Exploring nanobody substitutions against a putative gamma-glutamylcyclotransferase

The target is putative gamma-glutamylcyclotransferase CG2811 isoform X1, from Artemia franciscana.

Target sequence: MLVFVYGTLKRGEPNHCWLTDDKNGCAKFLMFGKTASKYPLVIGSEYNIPFLLKPYDEFAIGHNVIGEVYDVDEKMLSNLDVLEQHPTFYRREEISIATDDGNLLCWTYFLVDCRPELLKLPFLTEYSNEGSHGLRYVESMLIFIYATIFGLDVVERTLKEQMTNPS

Starting nanobody, numbered sequentially along its chain: QVQLVESGGGLVQPGGSLRLSCVASGFNYIDYASNWFRQAPGKEREFVAGVLYNDGKTYYADSVKGRFTVSRDDAKNTVYLQMNSLKPEDTGVYYCKRLLGLALIELWGQGTQVTVSS

Modelled complex:
């Protein structure tokens, strides 16, 4: 079964370990691809979550979103559905992904509640946690935990390192 | 559709123990983080304890280290806070907070009262 990932599950991104952990099932990286249709990809919520949107508004077009195609087994797909809270928070749909091997139908997770304020955010072609948007995944919760455990000066140093580290 | 139900609060004497529970009702889910917060009358809500799912690390406020233990029972969809050697300054409303999945969907319980007094 083919799954297209565009966010934190990509190689080198914060949650990739979910795809590589054998306890969750099997996932094999196949190739890079991009969505054949255009969709808005935004960084939303206080936790800086990449959301792929499918708005009704014809003026919110977005881009051909770059990501990764995986071949996953039934166990991995079932665990991804739980992880993404399909179909209530995200809903997966089969969409066409343009690749070097032609167009492939891949399961892709879209945010269910596409609120109008999300469409005012910058539209990305490709997500990176270290991207130019400067919005680190899980940053606000990690800062709180670090301040409680390690003190304020460690938090300030950590934030400074995140802001100055190369992508 | 996921709801958090806290229980186990009550009145206890200094030095006593309580075990708080936070049960998630509904369907299967994966916590990214599970946290306990508390709020004393006239004070701001403060972090008490938490656990990160990805590495299983636990974290505690300095004021509760060595006295409180956070744990999980995934089969029961429950997060616990074992509170030992309770002090009057531990009095407050204890809230369960969960961050679900990779989108870190924030859920809060309604809170359970803990009162430590003689």
């Amino acid at each position: 079964m083919l799954v297209f990932v565009y966010g934190t599950l990509k190689r080198g991104e914060p949650n990739h370990c979910w795809l590589t952990d054998d306890k969750n099932g099997c996932a094999k990286f196949l190739m890079f691809g991009k969505t054949a249709s255009k969709y808005p990809l935004v960084i939303g919520s206080e936790y800086n979550i990449p959301f792929l949107l499918k708005p009704y508004d014809e003026f919110a077009i977005g881009h051909n979103v770059i990501g990764e195609v995986y071949d996953v087994d039934e166990k991995m797909l079932s665990n991804l559905d739980v992880l993404e809270q399909h179909p209530t928070f995200y809903r997966r749909e089969e969409i066409s992904i343009a690749t070097d091997d032609g167009n492939l139908l891949c399961w892709t997770y879209f945010l269910v509640d596409c609120r109008p304020e999300l469409l005012k955010l910058p539209f990305l072609t490709e997500y990176s946690n270290e991207g130019s948007h400067g919005l680190r995944y899980v940053e606000s919760m990690l800062i709180f935990i670090y301040a409680t455990i390690f003190g304020l000066d460690v938090v300030e140093r950590t934030l400074k390192e995140q802001m100055t580290n190369p992508s | 559709q996921v709801q958090l139900v806290e229980s186990g609060g009550g009145l206890v004497q200094p030095g006593g123990s309580l075990r708080l529970s936070c049960v998630a009702s509904g369907f299967n889910y994966i916590d990214y983080a599970s946290n306990w917060f508390r709020q004393a009358p006239g004070k701001e809500r403060e972090f008490v304890a938490g656990v990160l799912y990805n590495d299983g690390k636990t974290y505690y406020a300095d004021s509760v280290k060595g006295r409180f233990t956070v744990s999980r029972d995934d089969a029961k969809n429950t997060v616990y806070l074992q509170m030992n050697s309770l002090k009057p300054e531990d009095t407050g409303v204890y809230y369960c907070k969960r961050l679900l999945g990779l989108a870190l969907i924030e859920l809060w319980g309604q809170g359970t009262q803990v009162t430590v007094s003689s």

All structures and outcomes here are a model's predictions, plausible but untested by experiment.

What does L104D, in the binder's CDR3 loop, do to binding?

Prediction: Computed binding goes down. L104 rests against the target's Y47, I49, Y137 and V138, whereas the aspartate candidate cannot be placed reliably. A charge is probably costly to bury among these aromatic and aliphatic side chains. The starting sequence remains the working design.

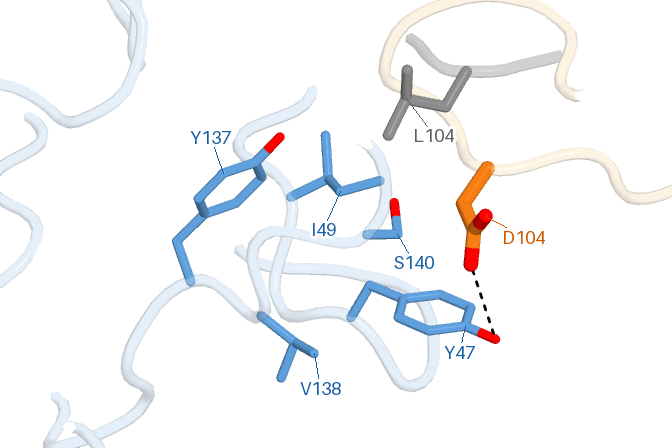
L104D near target Y47, I49, Y137 and V138, with the old side chain gray, the new one orange and target residues blue. Here and below, any dashes link polar atoms that lie close in one sampled model; the text follows the consensus of the predictions, so the two can differ.

How does Y32R/Y59D, changing CDR1 and CDR2 together, fare?

Prediction: The pair is predicted to strengthen binding and enters the working design. Y32 lies against target Y137 and V138, while R32 hydrogen bonds to target N15 and Y137. Y59 contacts target I145 and I149, while D59 only grazes L142 and Y146. The binder also shifts, and its N28 backbone gains a hydrogen bond to target Q85. Neither substitution can be credited alone.

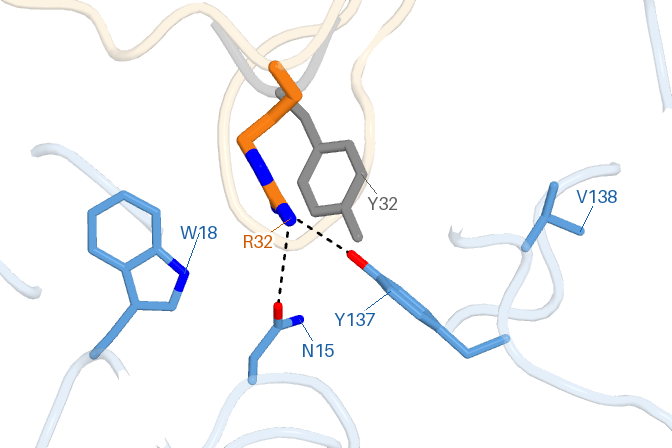
Y32R beside target N15, W18, Y137 and V138.

What happens with L104V, a shorter hydrophobic side chain in CDR3?

Prediction: This is computed to be unfavorable, so leucine stays. Valine keeps contact with target Y47 but loses Y137, suggesting that reach matters here. As the binder moves, its N35 meets target F144, but its K97 and L99 lose their interactions with target Y47, and its N28 loses the bond to target Q85.

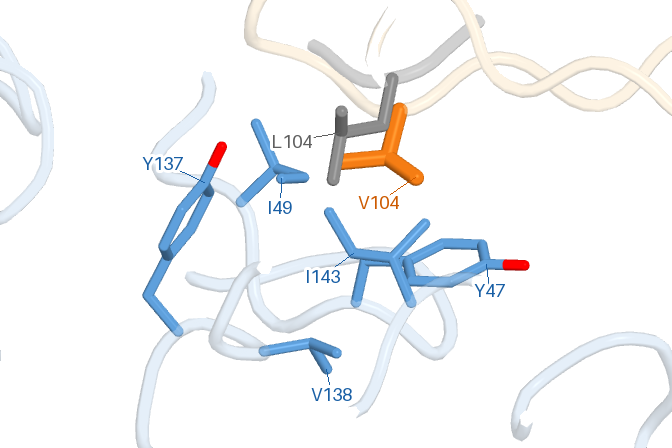
L104V with target Y47, I49, Y137 and V138.

Does S34T, adding a methyl group in CDR1, make a difference?

Prediction: Computed binding is about the same. Neither serine nor threonine touches the target consistently, so the methyl seems to have nothing to engage. The working design keeps S34.

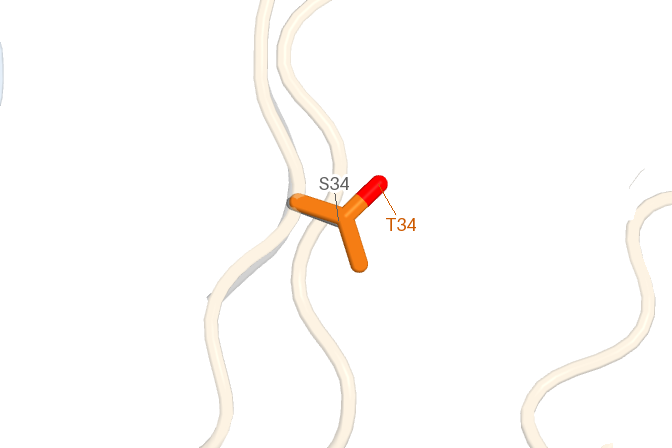
S34T, with no target residue close enough to show.

What follows from A103V/L104R, at adjacent CDR3 positions?

Prediction: This candidate is far less likely to bind, by the model, and is set aside. In the working design, A103 sits against target F89 and Y90, and binder L104 against target Y47 and Y137. No dependable arrangement emerges after the change. Bulk at 103, charge at 104 or both could be responsible.

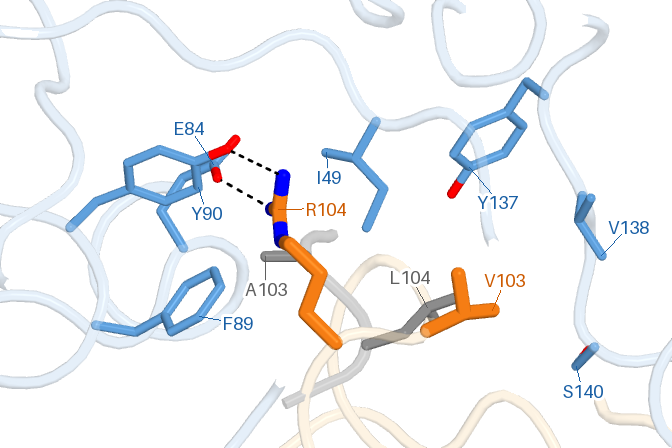
A103V/L104R among target I49, F89, Y90 and Y137.

How does the model respond to L102Y, also in CDR3?

Prediction: Computed binding drops sharply, and leucine is retained. L102 nestles among target L9, N15, W18 and L83, while its backbone hydrogen bonds to target Y137 and the backbone of L83. The tyrosine candidate has no convincing placement. Its longer, rigid side chain probably overfills this pocket.

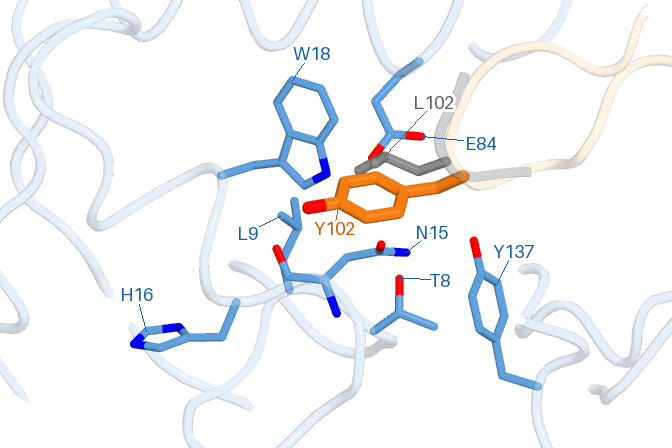
L102Y laid onto the earlier design's pose, near target L9, N15, W18 and Y137.

What about L104R on its own?

Prediction: It is predicted to weaken binding greatly and is dropped. Leucine's contacts with target Y47 and Y137 give way to an uncertain complex, so arginine needs no accompanying change at 103 to do harm. Since aspartate also fares poorly, this site appears to disfavor charge of either sign.

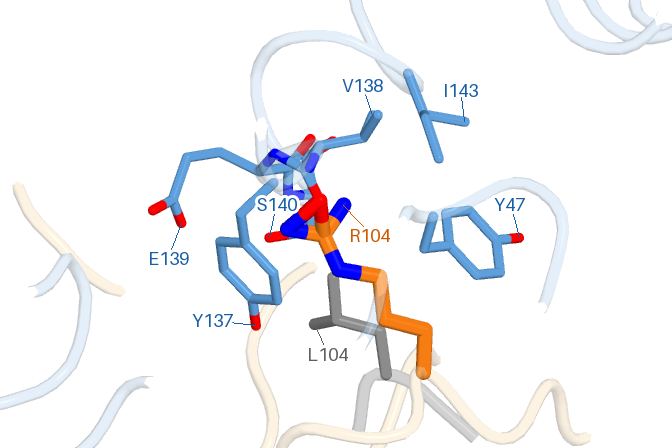
L104R alongside target Y47, Y137, V138 and E139.

And what does A103L do at the neighboring position?

Prediction: The substitution is computed to be strongly unfavorable, so alanine remains. Its methyl group fits against target F89 and Y90, but with leucine the model cannot settle on a binding arrangement. Both side chains are nonpolar, which points to limited room as the likely problem.

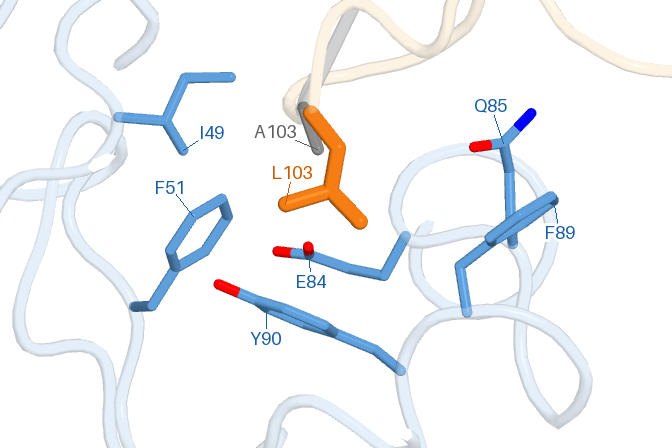
A103L near target I49, F51, F89 and Y90.

What is the effect of N28T, in CDR1?

Prediction: It is predicted to diminish binding, and asparagine stays. N28 contacts target V82 and hydrogen bonds through its backbone to target Q85. In the shifted complex, threonine only brushes V82 and lacks that bond. Branching close to the backbone may alter how the loop sits.

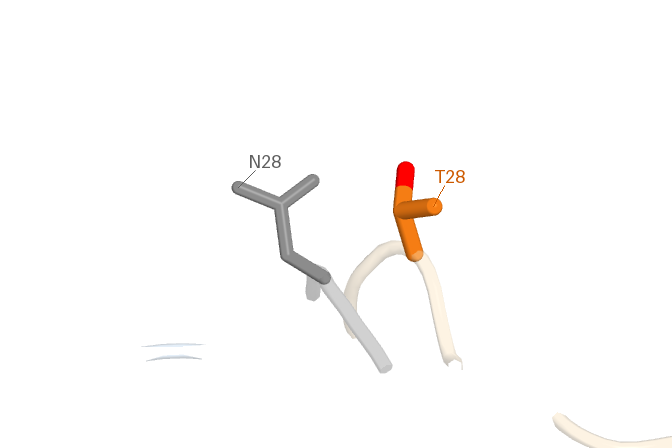
N28T, with the old binder laid onto the new pose and no target residue near enough to draw.

How does E106S, removing a negative charge from CDR3, turn out?

Prediction: Computed binding falls, so glutamate is kept. Although E106 lies near the like-charged target E46, it also leans on target Y47 and hydrogen bonds to it. Serine scarcely reaches that tyrosine. The binder shifts and its K97 gains a salt bridge to target E46, apparently too little compensation. Relieving a repulsion can cost useful contacts.

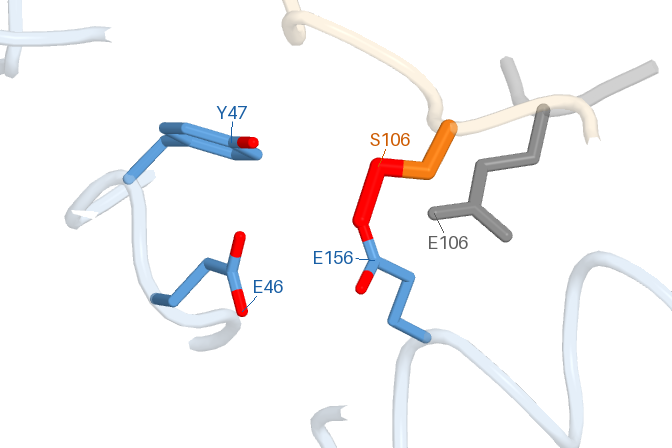
E106S with target E46, Y47 and E156.

What comes of Y29Q, exchanging a CDR1 ring for an amide?

Prediction: Modelled binding is essentially unchanged, and tyrosine stays. Either residue only skims target V82 and Q85, which may explain the tolerance. The binder moves and its N28 loses the backbone bond to target Q85, so that bond alone seems not to be decisive.

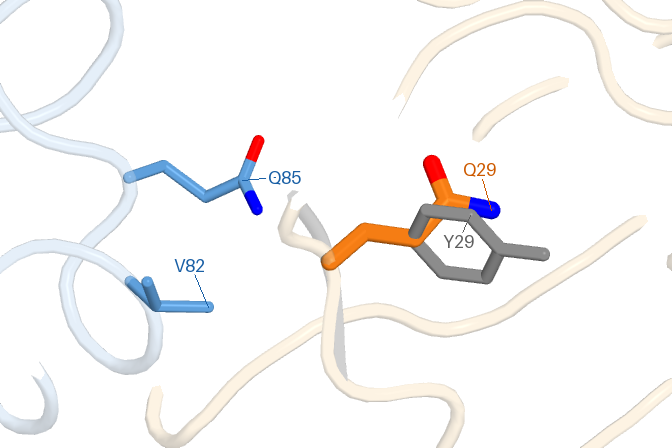
Y29Q beside target V82 and Q85.

How does L104W, placing an aromatic side chain in CDR3, compare?

Prediction: It is predicted to boost binding and joins the working design. Tryptophan keeps leucine's contacts with target Y47 and Y137, reaches S140 and I143, and hydrogen bonds to Y137 and the backbone of V138. Its broad, uncharged ring plausibly covers this surface better. Elsewhere, binder F47 meets target A147, binder A103 trades target Y90 for I49, and binder K97 loses its bond to target Y47.

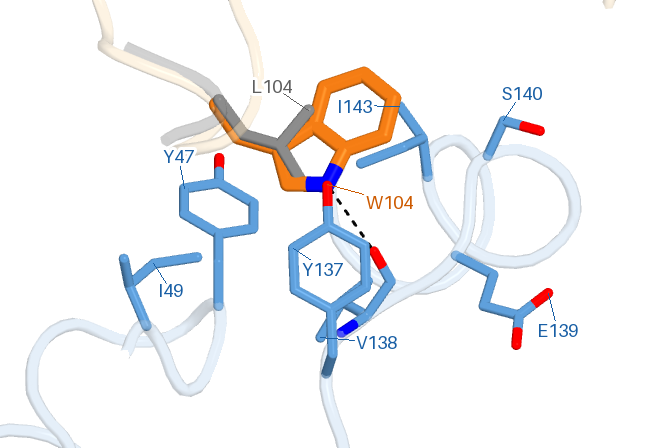
L104W among target Y47, Y137, V138, S140 and I143.

What does I105E do, one position further along CDR3?

Prediction: Computed binding goes down steeply, and isoleucine is retained. I105 lies against target Q85 and F89. Glutamate still contacts F89 and hydrogen bonds to Q85, but the binder shifts, its R32 losing the bond to target Y137 and its L52 leaving target I143. A negative charge near target E84 may contribute, though the contacts do not fully explain so large a loss.

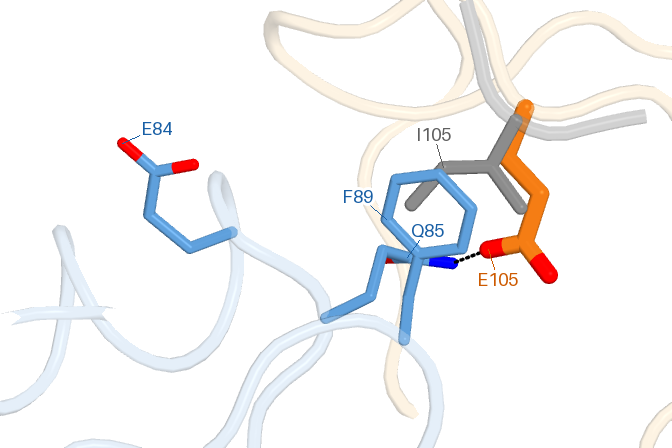
I105E next to target E84, Q85 and F89.

What results from the CDR3 pair A103P/W104L?

Prediction: By the model, this candidate is much less likely to bind, and neither substitution is kept. A103 touches target I49 and F89, and binder W104 covers the patch around target Y47 and Y137, but the new complex cannot be modelled with confidence. Proline may distort the loop while leucine covers less surface; their effects are not separated here.

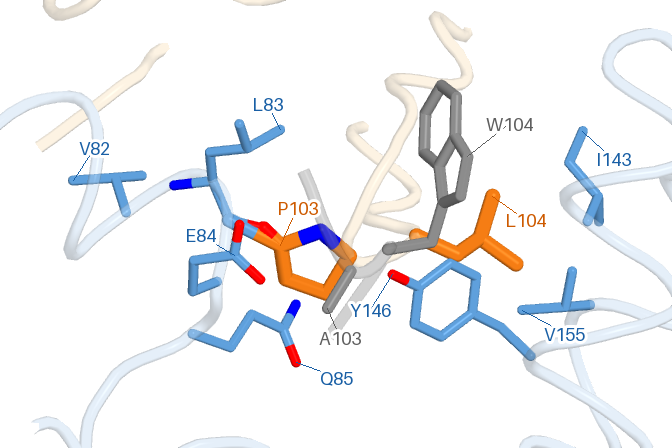
A103P/W104L with target V82, L83, E84, Q85, I143 and Y146.

Does shortening a CDR2 side chain with L52V matter?

Prediction: Computed binding holds roughly level, and the working design keeps leucine. L52 contacts target S140, I143 and F144, whereas valine just grazes S140. Binder F47 also loses target A147. These contacts may contribute little, as their loss has no clear cost.

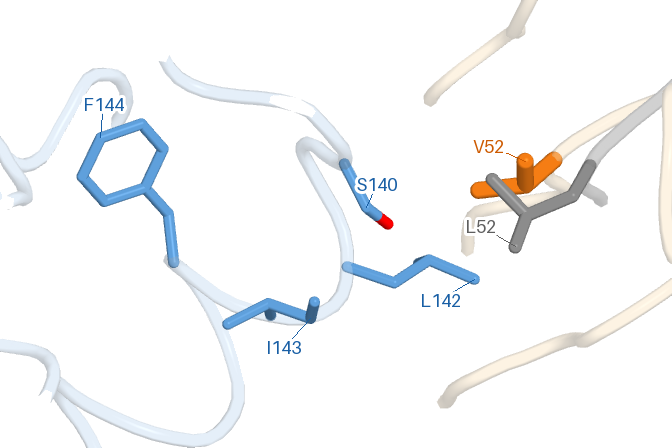
L52V near target S140, L142, I143 and F144.

What happens when G101R adds a side chain in CDR3?

Prediction: Binding is predicted to weaken severely, so glycine stays. G101 makes only glancing contact with target L83, yet the arginine candidate finds no reliable position. The loop may need glycine's flexibility, or there may be no space for a long, charged side chain.

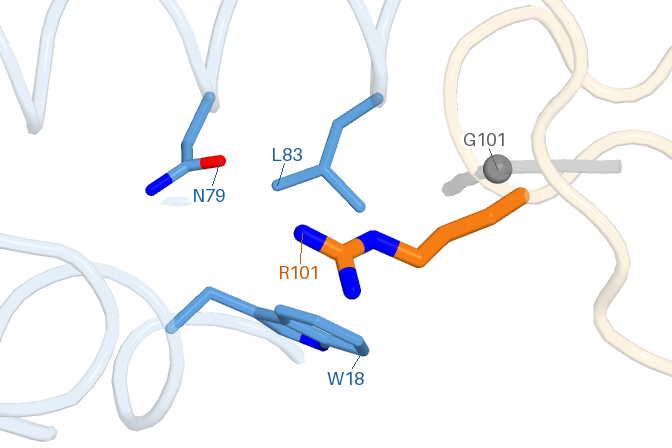
G101R laid onto the earlier design's pose, beside target W18, N79 and L83.

And when G50F adds a side chain in CDR2?

Prediction: Computed binding goes up, and the working design takes F50. Glycine hardly reaches target F144, while phenylalanine settles against target L142 and I145, probably covering exposed hydrophobic surface. In the shifted complex, binder F47 gains target I149 and F150, and binder L52 gains target M141. These gains apparently outweigh binder F37 and F47 leaving target A147, and binder R32 losing its bond to target Y137.

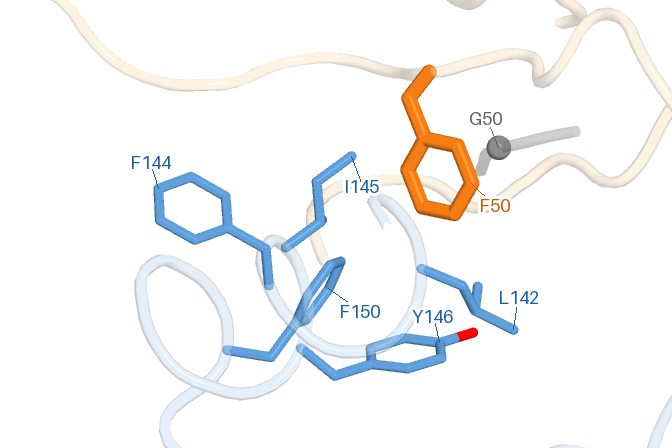
G50F with target L142, F144, I145, Y146 and F150.

With F50 in place, how does W104L fare in CDR3?

Prediction: The reversal is computed to be highly unfavorable, and tryptophan stays. W104 now contacts target Y47, Y137 and M141 and hydrogen bonds to the backbone of V138. Leucine keeps both tyrosines and meets target E139, but loses M141 and that bond. The binder shifts: its I30 and L102 gain contacts around target L9, W18 and L83, while its F47 and D59 lose target F150 and Y146, respectively. Tryptophan may therefore help position the wider interface.

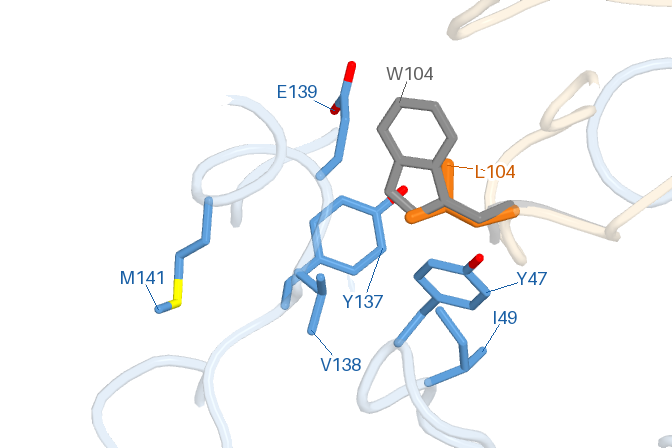
W104L among target Y47, Y137, V138, E139 and M141.

The best design overall carries Y32R/G50F/Y59D/L104W. It is predicted to bind far better than the starting nanobody, with moderate confidence in the modelled interface.

Final sequence: QVQLVESGGGLVQPGGSLRLSCVASGFNYIDRASNWFRQAPGKEREFVAFVLYNDGKTDYADSVKGRFTVSRDDAKNTVYLQMNSLKPEDTGVYYCKRLLGLAWIELWGQGTQVTVSS

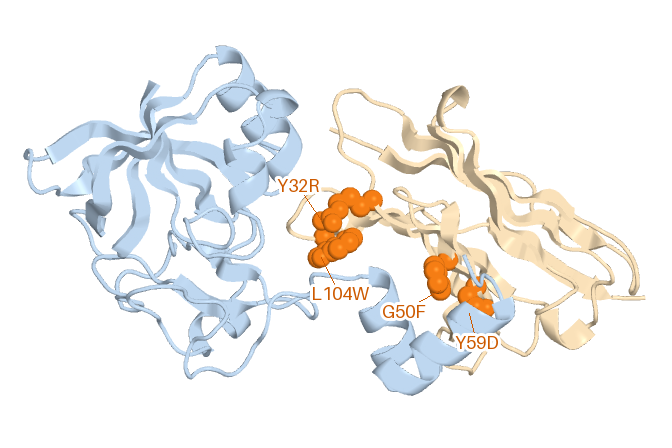
The whole final complex, with the target pale blue, the binder pale orange and side chains that differ from the start as orange spheres.

The predictions favor a closely fitted, largely hydrophobic CDR3. That means leucine at binder position 102 against target N15, W18 and L83, a small alanine at 103 against target I49, tryptophan at 104 against target Y47, Y137 and M141, and isoleucine at 105 against target E84, Q85 and F89. Binder K97 and E106 supply hydrogen bonds to target Y47.

Beyond CDR3, they favor phenylalanine at 50, which joins binder F47 and L52 along the target's hydrophobic helical surface from M141 to F150, and asparagine at 28 beside target V82. Binder R32 and D59 are supported only as a pair, with D59 ending up hydrogen bonded to target Y146. Binder positions 29, 34 and 52 tolerate the substitutions tried. The predictions argue against arginine at 101, extra bulk at 102 or 103, a charged or smaller residue at 104, glutamate at 105, serine at 106 and threonine at 28.